# Redesigning a nanobody against a DUF1801 domain-containing protein

Our target is a DUF1801 domain-containing protein from an unclassified Virgibacillus.

Target sequence: MYGQKTQETDNSVIEFIENGESIERREEAYMLIDVFSEVTGYDPKMWRTGIIGFGKYNYYFPSGHEGEAPLVGFSPRKAKIGLYIEVEDIQCGELLKQLGPYTVGKYCMYINKVEDIHLDTLKAVVKRSVANLQEKHPHGD

Starting nanobody, numbered sequentially along its chain: QVQLQESGGGLVQPGGSLRLSCAASGTISSSNAMGWYRQAPGKERELVASINSADITLYAESVEGRFTISRDNVKNTLYLQMNSLKPEDTAMYYCRDYWSKSWGQGTQVTVSS

Every structure and binding effect here is computed rather than measured.

## 1. R96->K

The model suggests that R96->K, in CDR3, raises affinity for the target. Arginine forms a salt bridge with the target's E27. Lysine keeps it and also packs against that glutamate, so the slimmer side chain may fit better. Although the binder's S31 loses its hydrogen bond to target D34, this variant becomes the current lead.

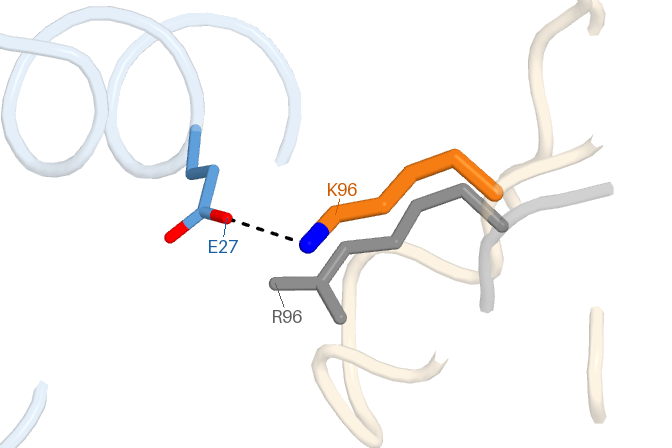
R96->K beside target E27, with the old side chain gray, the new one orange and target residues blue. In every panel, a dashed line is a polar contact in that particular model; the description keeps to bonds found in a majority of the models.

## 2. Y59->S

Now compare Y59->S, in CDR2, with the current lead: predicted binding is about even. Tyrosine and serine both merely graze the target's I14, so the ring probably contributes little. We keep Y59.

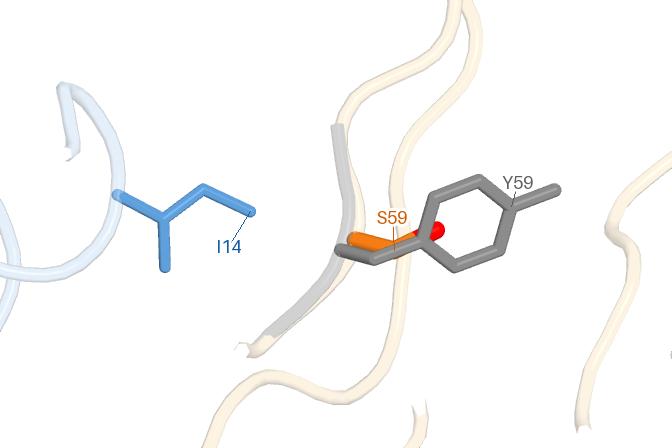
Y59->S near target I14.

## 3. Y98->R

Given Y98->R, in CDR3, the variant is expected to bind far less well than the current lead. Tyrosine packs against the target's E27 and Y30. Arginine looks attractive, forming salt bridges with target E27 and D34 and packing against Y30 and M31.

But the rest of the interface shifts. The binder's Y37, E44 and L58 gain contacts, while its L47 leaves target E18, its N52 leaves target D34, and its S53 loses a backbone hydrogen bond to that aspartate. The new charge pairs apparently cannot pay for the lost ring and the disturbed CDR2.

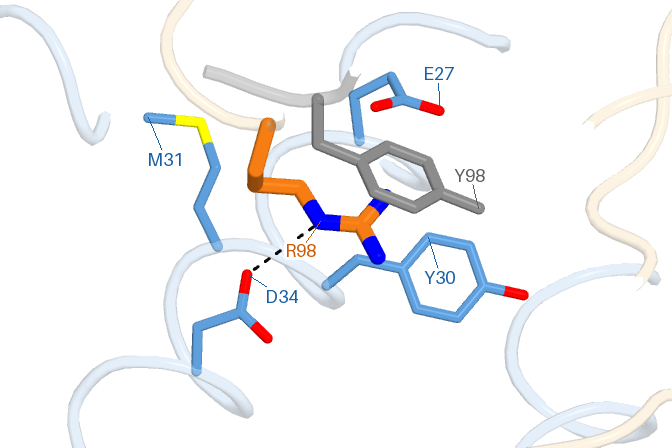
Y98->R with target E27, Y30, M31 and D34.

## 4. L58->I

The model suggests that L58->I, in CDR2, leaves affinity much lower. Leucine rests against the target's I14, and with isoleucine we get no reliable pose. Both are hydrophobic, but isoleucine branches closer to the backbone, so shape may be the issue.

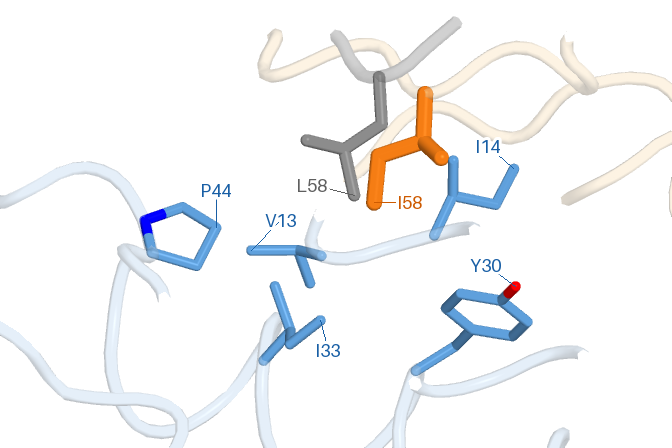
L58->I with target V13, I14, Y30, I33 and P44.

## 5. W99->L

Set W99->L, in CDR3, against the current lead, and predicted binding heavily favors the lead. Tryptophan lies across the target's M31, V35 and L119 while hydrogen bonding to D34. The leucine variant cannot be placed confidently, plausibly because leucine covers less surface and has no ring NH to donate.

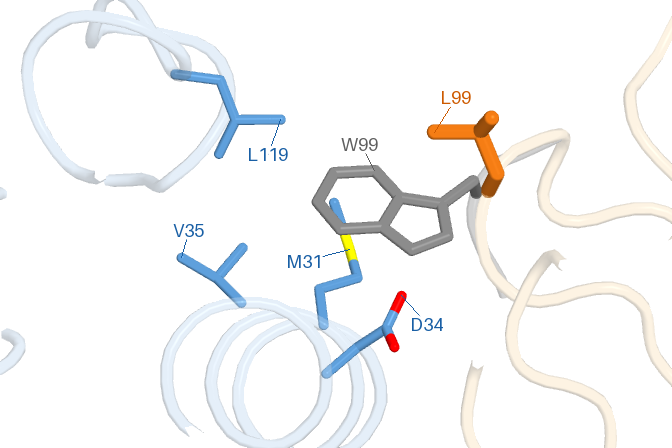
W99->L, laid onto the earlier design's pose, with target M31, D34, V35 and L119.

## 6. L58->D

With L58->D, we expect binding to fall far short of the current lead. Leucine's packing against target I14 gives way to an uncertain pose. A charge is probably unwelcome on this nonpolar surface, though the isoleucine result suggests that hydrophobicity alone is not enough either.

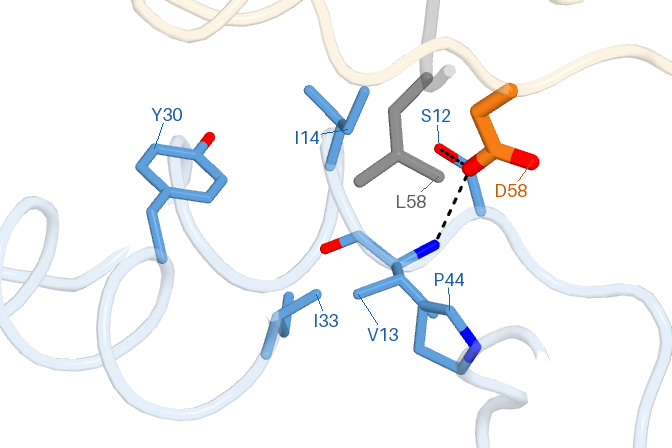
L58->D with target S12, V13, I14, Y30, I33 and P44.

## 7. Y98->N

The model suggests that Y98->N sharply reduces affinity. No convincing pose emerges. A short polar amide presumably cannot replace the broad face that tyrosine presents to the target's E27 and Y30.

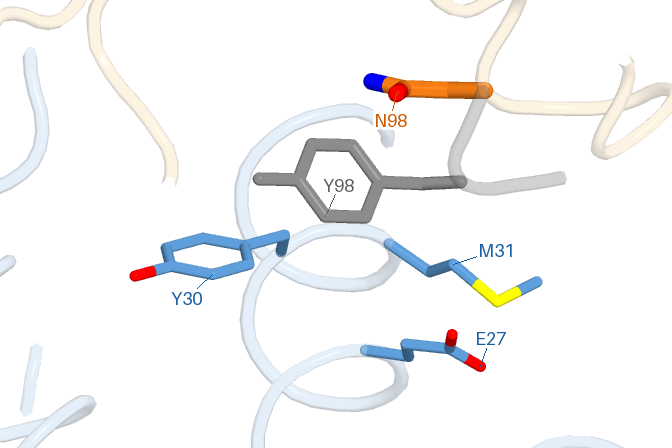
Y98->N with target E27, Y30 and M31.

## 8. S53->I

Take S53->I, in CDR2, versus the current lead: the lead has a large advantage in predicted binding. Serine hydrogen bonds to target D34 through both backbone and side chain. Isoleucine leaves the pose in doubt, likely because it removes the hydroxyl and puts nonpolar bulk beside a carboxylate.

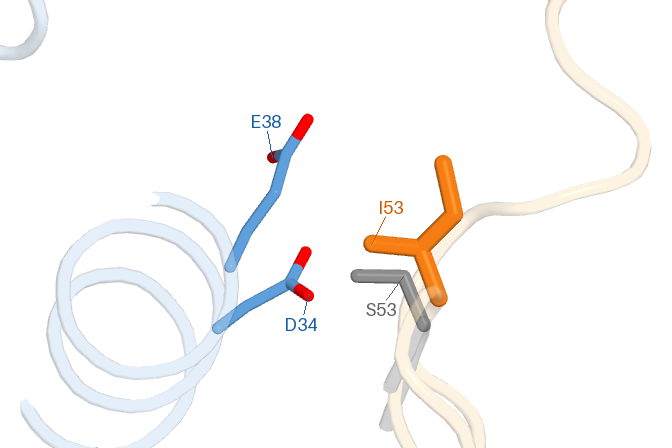
S53->I with target D34 and E38.

## 9. N32->Y

Given N32->Y, in CDR1, the variant is expected to surpass the current lead in binding. Asparagine only brushes the target's D34, whereas tyrosine comes with a backbone hydrogen bond to it. The binder's A54 also gains packing against target S37. Since the new bond involves the backbone, the ring may act indirectly by positioning the loop. We carry Y32 forward alongside K96.

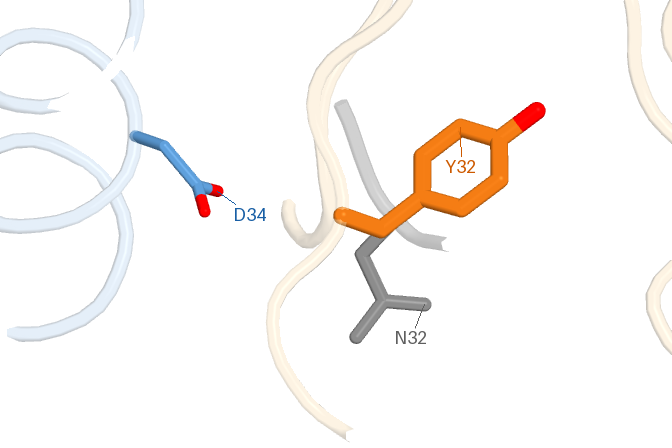
N32->Y beside target D34.

## 10. Y98->V

The model suggests that Y98->V lowers affinity. Valine still packs against target Y30 and picks up M31, but gives up tyrosine's contact with E27. The binder's K101 trades packing on that glutamate for a salt bridge, and its Y32 loses the backbone bond to target D34. The drop is milder than with arginine or asparagine, perhaps because a neutral, nonpolar group partly stands in for the ring.

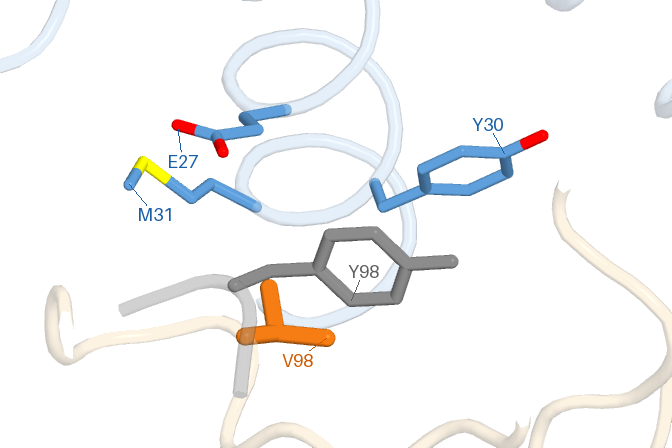
Y98->V with target E27, Y30 and M31.

## 11. S31->F

Between S31->F, in CDR1, and the current lead, predicted binding is essentially tied. Serine hardly reaches the target's D34 and L119. Phenylalanine packs against target L119 and K123, and the binder's L58 gains contact with target P44. These contacts do not explain the lack of improvement, and S31 stays.

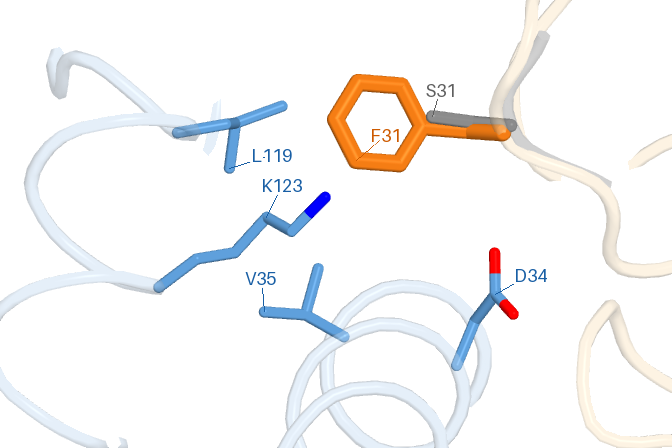
S31->F with target D34, V35, L119 and K123.

## 12. K101->R

With K101->R, in CDR3, binding is expected to roughly equal the current lead's. Lysine packs against target E27, and arginine adds a salt bridge there, plus packing on M31. The binder's K96 already pairs with that glutamate, which may limit the value of another partner. We keep K101.

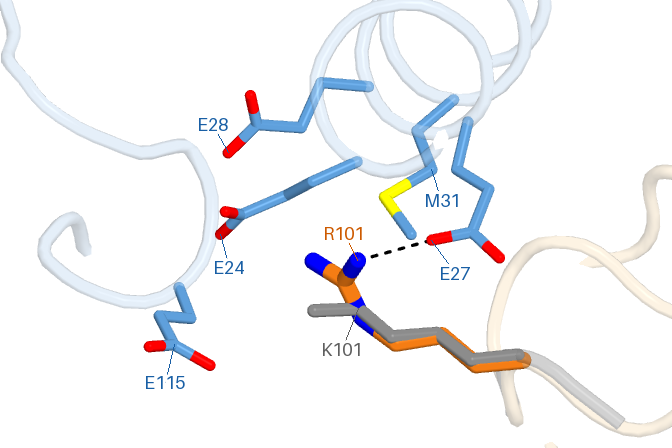
K101->R with target E24, E27, E28, M31 and E115.

## 13. Y98->Q

The model suggests that Y98->Q leaves affinity far lower, with no trustworthy pose. Glutamine reaches farther than asparagine, yet length does not seem to replace aromatic packing against target E27 and Y30.

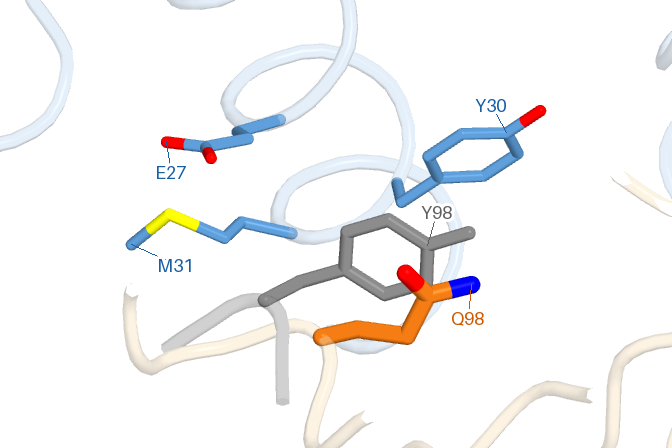
Y98->Q with target E27, Y30 and M31.

## 14. K96->N

Weigh K96->N against the current lead, and predicted binding strongly favors the lead. Asparagine scarcely meets target E27, giving up lysine's packing and salt bridge. The binder's Y32, A54 and K101 also lose their respective contacts with target D34, S37 and E27. Arginine and lysine both make the salt bridge, so a long, positive side chain seems to help hold the wider interface in place.

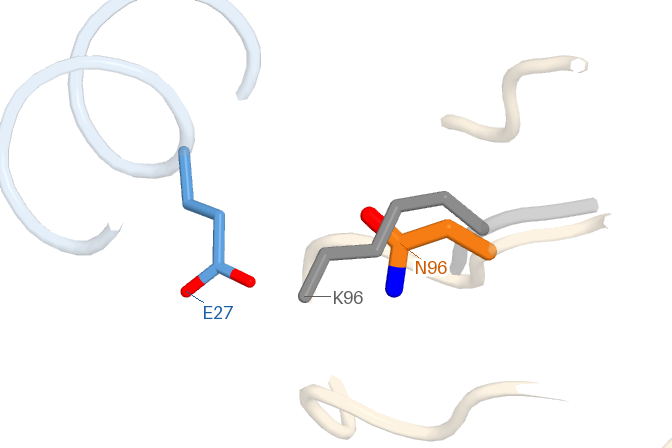
K96->N beside target E27.

## 15. S50->I

Given S50->I, in CDR2, the variant is expected to trail the current lead badly in binding. Serine makes only glancing contact with target Y30, yet isoleucine yields no dependable pose. That light contact does not explain so large a loss, though there may be little room for a branched side chain.

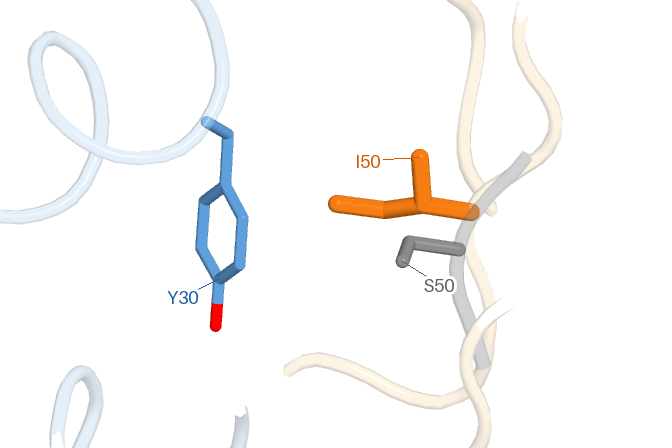
S50->I near target Y30.

## 16. N52->F

The model suggests that N52->F, in CDR2, increases affinity. Asparagine packs against target D34 and hydrogen bonds to S37. Phenylalanine gives up that bond but keeps the packing and extends it to target Y30 and I33. The binder's A54 also loses contact with target S37. Covering the nonpolar face of this helix apparently outweighs both losses, so F52 joins the current lead.

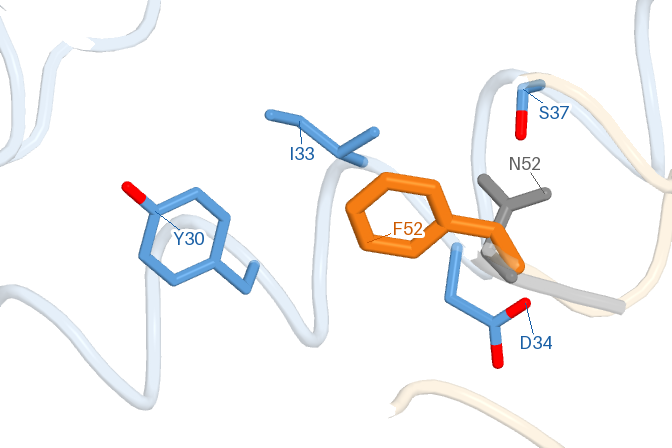
N52->F with target Y30, I33, D34 and S37.

## 17. Y32->F

For Y32->F versus the current lead, predicted binding comes out about level. With F52 in the binder, Y32 now only skims target D34, as does phenylalanine. The hydroxyl therefore looks dispensable, and the earlier gain may owe more to the ring. We keep Y32.

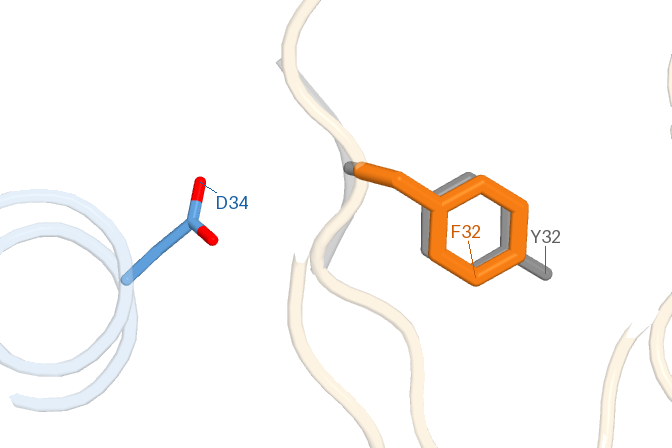
Y32->F near target D34.

## What this target wants

The best design combines R96->K, N32->Y and N52->F. Its modelled interface is confident, and it is predicted to bind far better than the starting nanobody.

Final sequence: QVQLQESGGGLVQPGGSLRLSCAASGTISSSYAMGWYRQAPGKERELVASIFSADITLYAESVEGRFTISRDNVKNTLYLQMNSLKPEDTAMYYCKDYWSKSWGQGTQVTVSS

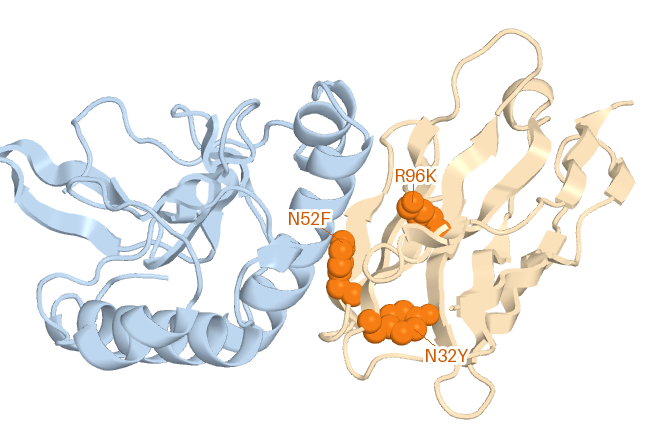
The final complex, with the target pale blue, the binder pale orange and side chains that differ from the start as orange spheres.

So what do the predictions favor? They center on the target helix bearing E27, Y30, M31, I33 and D34. In the binder's CDR3, they favor lysine at 96 to pair with target E27, tyrosine at 98 against target E27 and Y30, and tryptophan at 99 to cover target M31, V35, V114 and L119 while hydrogen bonding to D34.

In CDR2, they favor phenylalanine at 52 over target Y30, I33 and D34, serine at 53 to hydrogen bond with target D34, and leucine at 58 against target I14 and P44. In CDR1, either tyrosine or phenylalanine suits position 32. Binder positions 31, 59 and 101 tolerate the changes tried without benefiting.

The predictions argue against giving up the binder's rings at 98 and 99 or its charge at 96, and against isoleucine at 50, 53 or 58 or aspartate at 58. Extra salt bridges are no guarantee of better predicted binding on this acidic surface, where fit appears to matter as much as charge.